# Mutating a helical minibinder against ribosome-binding factor A

The target was ribosome-binding factor A from Actinomycetota.

Target sequence: MRESSPRRYPRTARVNHVVQEVVADELERIDDDRLGMMTVTGVEVDPDLRHATVWLSSLSSETQEALGQHRVRLQGAIGRQMRMKRTPELRFRADPAVETGQRVEDILRGLEEDRD

Starting binder, 93 residues: DELRRAVDAYEAYIDERVGDNPEARENQRANLAYVLRYARLAEEIESDGGPYREAADRLRAEGLDLEVDSLLNAGRRNIRRAERLERRRRRAR

The binder had four helices. Helices 1 and 2 gathered around the target's loop residue M37, helix 3 leaned on target L108, and helix 4 ran from target Y9 past H17 and E21 to D33, offering arginines to the acidic side chains along the way.

All structures and binding outcomes here were computed, not measured. Each variant was made from, and compared with, the best design so far, called the incumbent.

## 1. I14→L

Binder I14, in helix 1, packed against target M37. In the prediction, I14→L appeared to compromise binding. The variant could not be placed with confidence, so its contacts are unknown. Leucine is just as hydrophobic but branches differently, suggesting that shape mattered here.

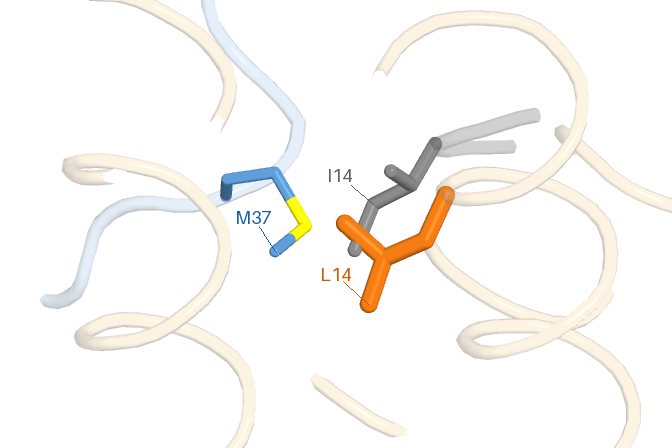
I14→L beside target M37, overlaid on the starting pose, with the old side chain gray, the new one orange and target residues blue. Only one of the repeated predictions is pictured each time, with dashes for its possible hydrogen bonds; a bond that most other predictions lack is treated as absent in the text.

## 2. Y52→E + A74→Q

In helix 3, Y52 lay against target L108 and R109, hydrogen-bonding to the latter; in helix 4, A74 only grazed target T39 and V40. With both mutations, the binder gained predicted affinity and became the incumbent. E52 had no lasting contact, while Q74 packed against T39 and V40 and hydrogen-bonded to the V40 backbone. Glutamine's reach may have helped, but the mutations were not separated.

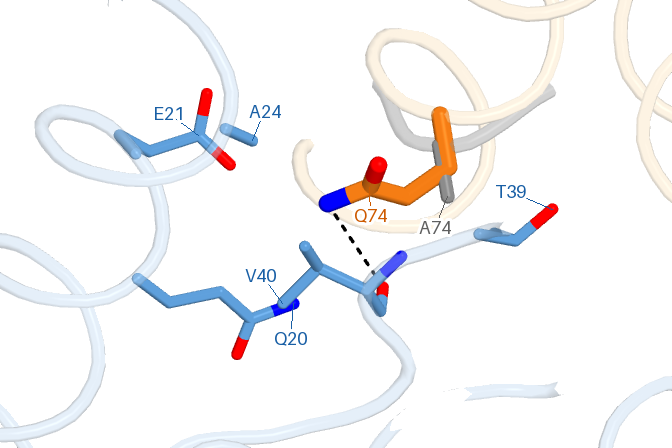
A74→Q with target Q20, E21, A24, T39 and V40.

## 3. L66→F

L66, in helix 4, rested on target Y9 and H17, with a backbone hydrogen bond to Y9. The model said L66→F weakened the interface. The ring touched Y9, R14 and H17, but the backbone bond disappeared, and binder S70 switched from target H17 to E21. The extra bulk probably nudged the helix out of place.

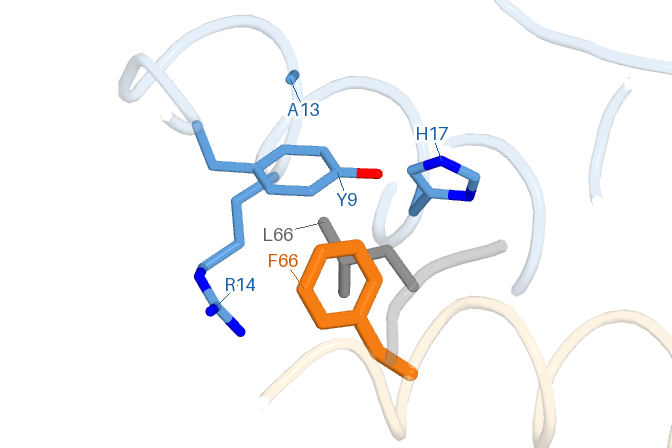
L66→F among target Y9, A13, R14 and H17.

## 4. R58→W

Binder R58, in helix 3, had no regular partner on the target. R58→W made predicted binding weaker. Tryptophan found no partner either, and binder Q74 stopped packing against target V40. The contacts offer little explanation, though removing a positive charge near target E112 and D114 may have contributed.

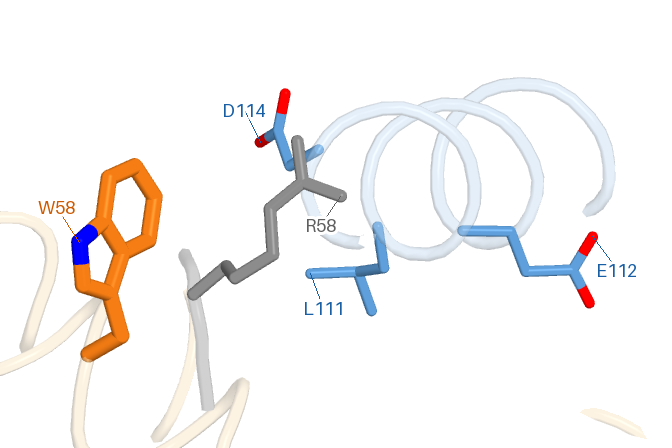
R58→W near target L111, E112 and D114.

## 5. Y34→T + Y38→Q + Q74→M

On helix 2, Y34 covered target T41, S57 and V98, and Y38 covered T39 and V104; binder Q74 held target T39 and V40. As computed, this combination appeared to impair binding. T34 and Q38 hardly reached the target, and M74 moved to T41, without the V40 hydrogen bond. Lost aromatic surface is a plausible cause, though no single mutation can be blamed.

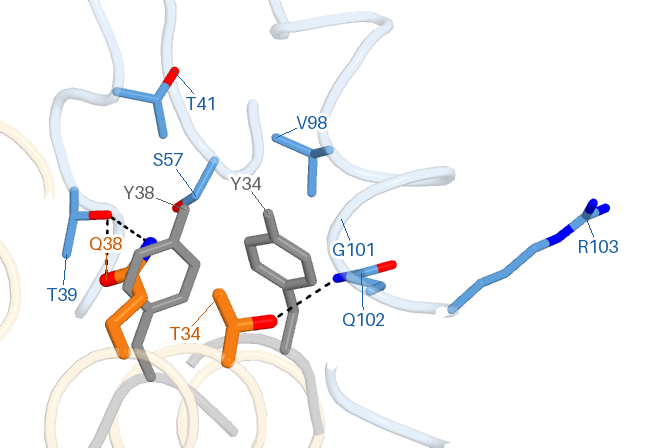
Y34→T + Y38→Q with target T39, T41, S57, V98, G101, Q102 and R103.

## 6. Q28→N

Q28, in helix 2, was another neighbor of target M37. After Q28→N, the binder's predicted affinity fell below the incumbent's. Asparagine still touched M37; elsewhere, binder R81 bonded to the target G36 backbone and binder Q74 lost its packing on target V40. The shorter side chain may have fitted less snugly, but the contacts do not settle it.

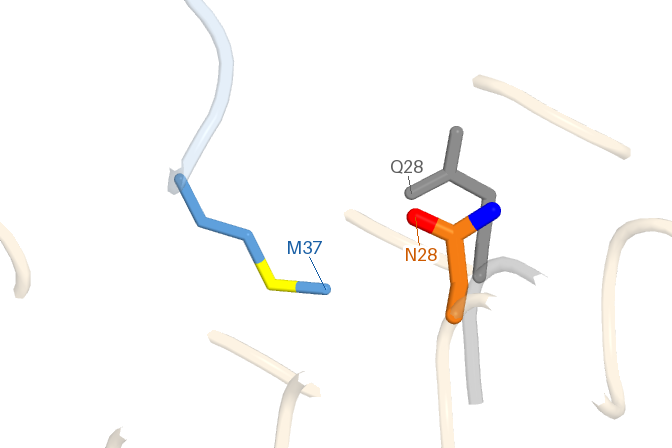
Q28→N beside target M37.

## 7. N31→Q + L32→W + R81→S

In helix 2, N31 and L32 both touched target M37, and N31 hydrogen-bonded to target S58; in helix 4, R81 lay against target G36. The modelled interface became far weaker. Q31 only brushed S58. W32 and S81 contacted M37, but binder Y13 and I14 lost their grip on it. Tryptophan may have crowded helix 1 away, although the other mutations could share responsibility.

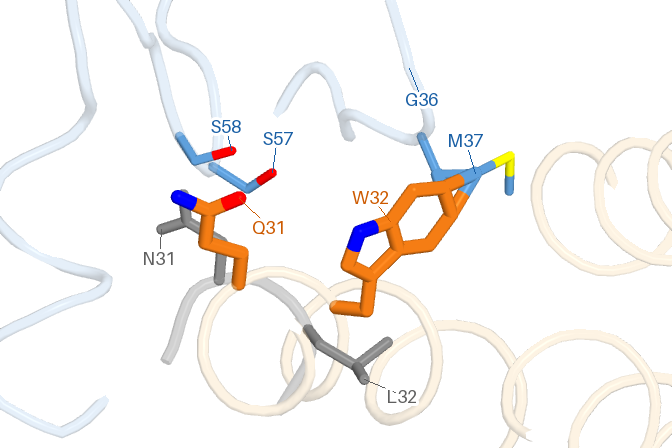
N31→Q + L32→W with target G36, M37, S57 and S58.

## 8. E52→Q

Binder E52 had no persistent contact with the target. E52→Q lowered predicted affinity. Q52 was equally unengaged, and binder Q74 let go of target V40. Since the swap removes charge while keeping size, a longer-range attraction, perhaps to target R109 or R115, may have favored glutamate.

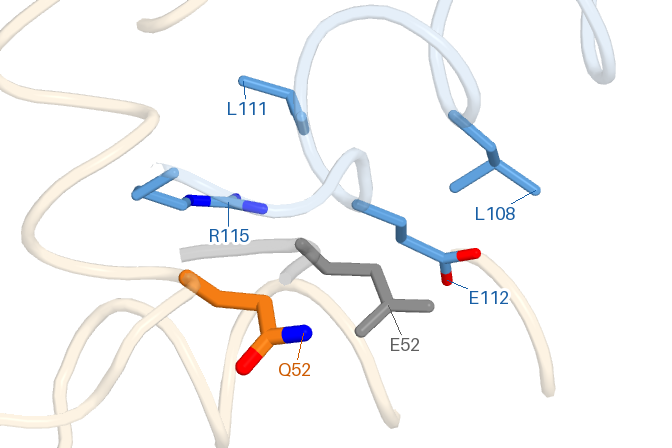
E52→Q near target L108, L111, E112 and R115.

## 9. N31→D

Binder N31 sat against target M37 and S58, hydrogen-bonding to the serine. In the calculation, N31→D appeared to boost binding, and it was carried forward. Aspartate kept the M37 contact and the S58 bond, possibly as a stronger acceptor of the same length. Binder R81 gained a bond to the target G36 backbone, while binder Q74 and N78 lost theirs to target V40 and T39, so those bonds seemed dispensable.

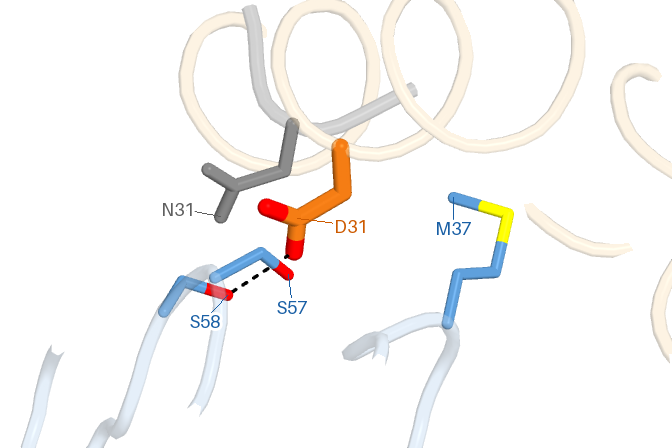
N31→D with target M37, S57 and S58.

## 10. E67→M

E67, in helix 4, hydrogen-bonded to target Y9. After E67→M, the binder showed a large loss in predicted affinity. No reliable binding arrangement emerged. Methionine is a poor substitute for a carboxylate as an acceptor, so the mutation may have removed an anchor for this end of the helix.

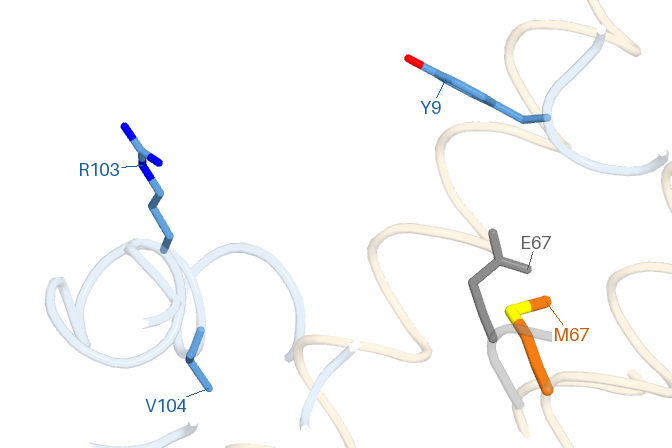
E67→M with target Y9, R103 and V104.

## 11. L71→A + R81→V

Along helix 4, L71 lightly touched target V104 and L108, and R81 hydrogen-bonded to the target G36 backbone. The model said the pair greatly weakened the interface. A71 just reached target I107, V81 only skimmed G36, and binder S70 lost its bond to target H17. Valine has no side-chain donor and alanine fills less space than leucine; either could have mattered.

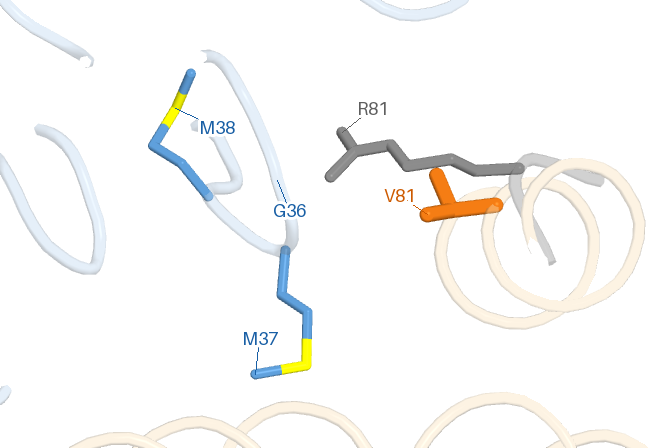
R81→V beside target G36, M37 and M38.

## 12. P51→L + E52→K + L66→G

In helix 3, P51 made no sustained contact and E52 grazed target L108; binder L66 was seated on target Y9 and H17. Together, these mutations made predicted binding much weaker. The complex was too uncertain to read contacts from. Glycine removes packing and destabilizes helices, but the charge reversal or loss of proline could also have been responsible.

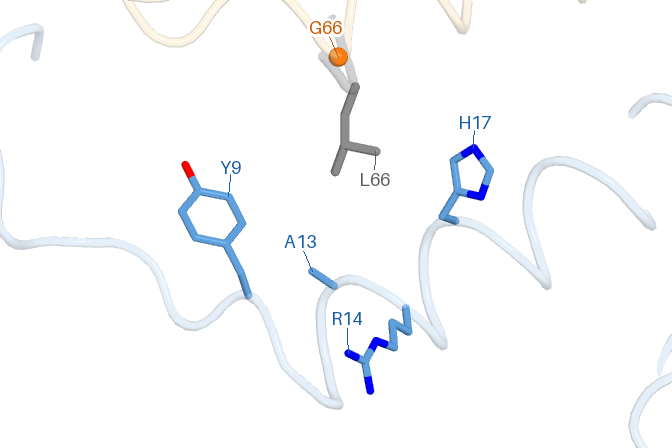
L66→G among target Y9, A13, R14 and H17.

## 13. Y13→F

Y13, in helix 1, packed against target M37 and hydrogen-bonded to the target D33 backbone. By the prediction, Y13→F improved binding, giving a new incumbent. Phenylalanine gave up the bond but lay against D33, G36 and M37, while binder L71 settled onto target V104. Without its hydroxyl, the ring could presumably sit closer to the loop.

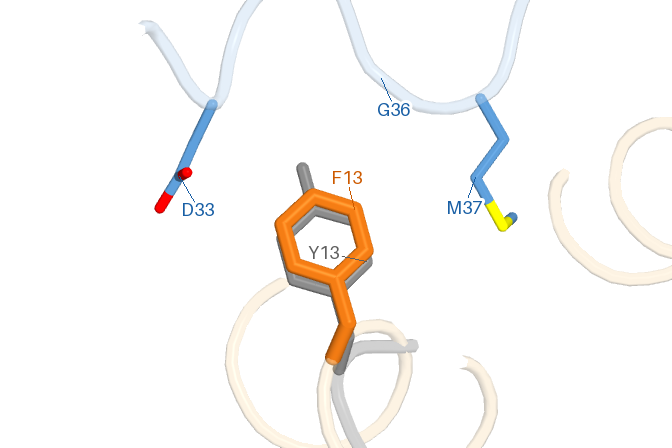
Y13→F with target D33, G36 and M37.

## 14. V18→A + S70→F + R81→K

V18, in helix 1, had no stable target contact; in helix 4, S70 hydrogen-bonded to target H17 and R81 to the target G36 backbone. With these mutations, predicted affinity rose, and all three were kept. F70 packed along target Q20 and E21, with a backbone bond to E21, while binder E67 took over the bond to H17. K81 retained G36, and A18 remained uninvolved. The ring's added surface is a likely contributor, but it was never tested alone.

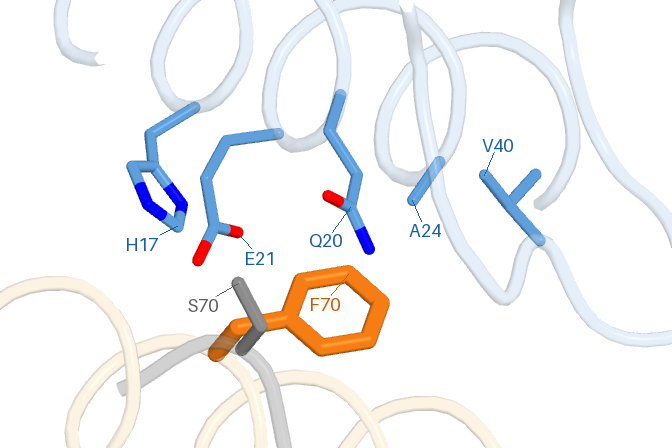
S70→F with target H17, Q20, E21, A24 and V40.

## 15. N78→D

N78, in helix 4, had bonded to target T39 at the start but no longer had a consistent partner. The model indicated that N78→D weakened the interface. Aspartate made no lasting contact either, leaving the result unexplained by contacts. Negative charge may be unwelcome so near an acidic face of the target.

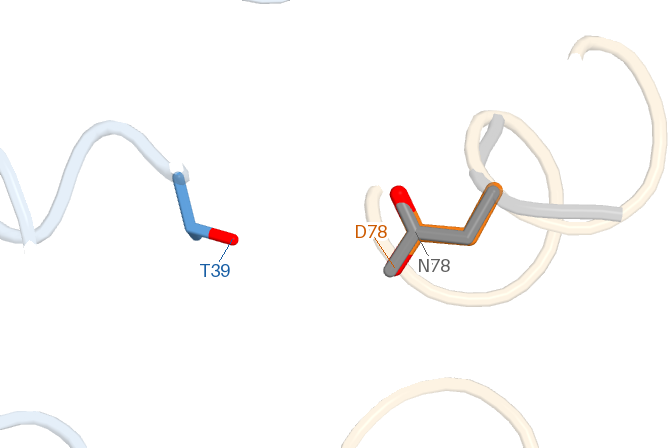
N78→D near target T39.

## 16. L64→G

L64, in the loop before helix 4, made only glancing contact with target Y9. L64→G left predicted binding essentially no different, and the incumbent stayed. Glycine lost that contact and binder E67 lost its bond to target H17, while binder R37 and R80 picked up target V104 and E28, respectively. The leucine had apparently contributed little.

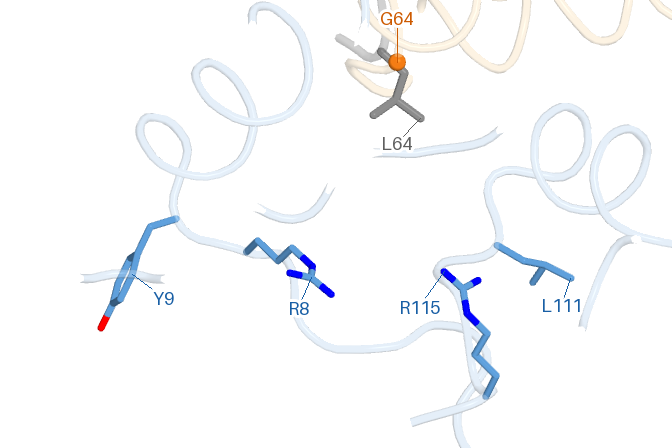
L64→G near target R8, Y9, L111 and R115.

## 17. A24→E + N27→A

Neither binder A24 nor N27, both early in helix 2, engaged the target. In the computed run, the pair appeared to be neutral and was not kept. The new side chains also stayed out of contact, and the shifts elsewhere brought no net benefit, as might be expected for positions outside the interface.

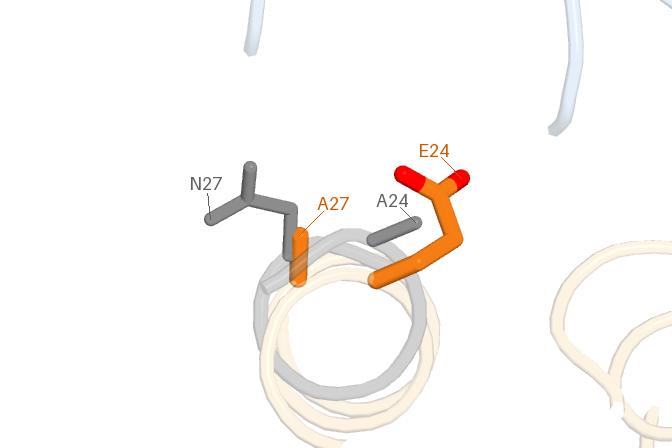
A24→E + N27→A, with no target residue close enough to be drawn.

## What the target wants from a binder

The best design was variant 14, carrying Y13→F + V18→A + N31→D + Y52→E + S70→F + A74→Q + R81→K. It was predicted to bind far better than the start, with a confidently modelled interface.

Final sequence: DELRRAVDAYEAFIDERAGDNPEARENQRADLAYVLRYARLAEEIESDGGPEREAADRLRAEGLDLEVDFLLNQGRRNIRKAERLERRRRRAR

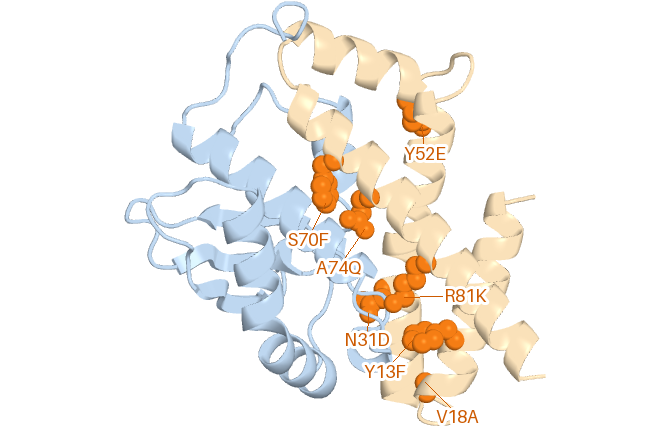
The final complex, with the target pale blue, the binder pale orange and side chains that differ from the start as orange spheres.

The predictions favored a close-fitting, largely hydrophobic pocket for target M37, built from binder Y10, F13, I14, Q28, L32 and V35, with a short carboxylate at 31 bonding to target S58. Beside it, binder Y34 and Y38 spread aromatic surface over target T39, T41, V98 and V104, while binder L41, A55 and L59 met the hydrophobic patch of target I107, L108 and L111.

Along helix 4, the predictions favored leucine at 66 and glutamate at 67 against target Y9 and H17. Phenylalanine at 70, glutamine at 74 and a long donor at 81 also fitted, though that evidence came from combined mutations. Binder R77, R80 and R88 paired with the target's acidic E21, D25, E28 and D33, but were never varied.

The predictions argued against reshaping or crowding the M37 pocket, trimming the helix 2 tyrosines, enlarging L66, removing the carboxylates at 52 and 67, or placing tryptophan at 58 or aspartate at 78. Binder positions 24, 27 and 64 tolerated the changes tried.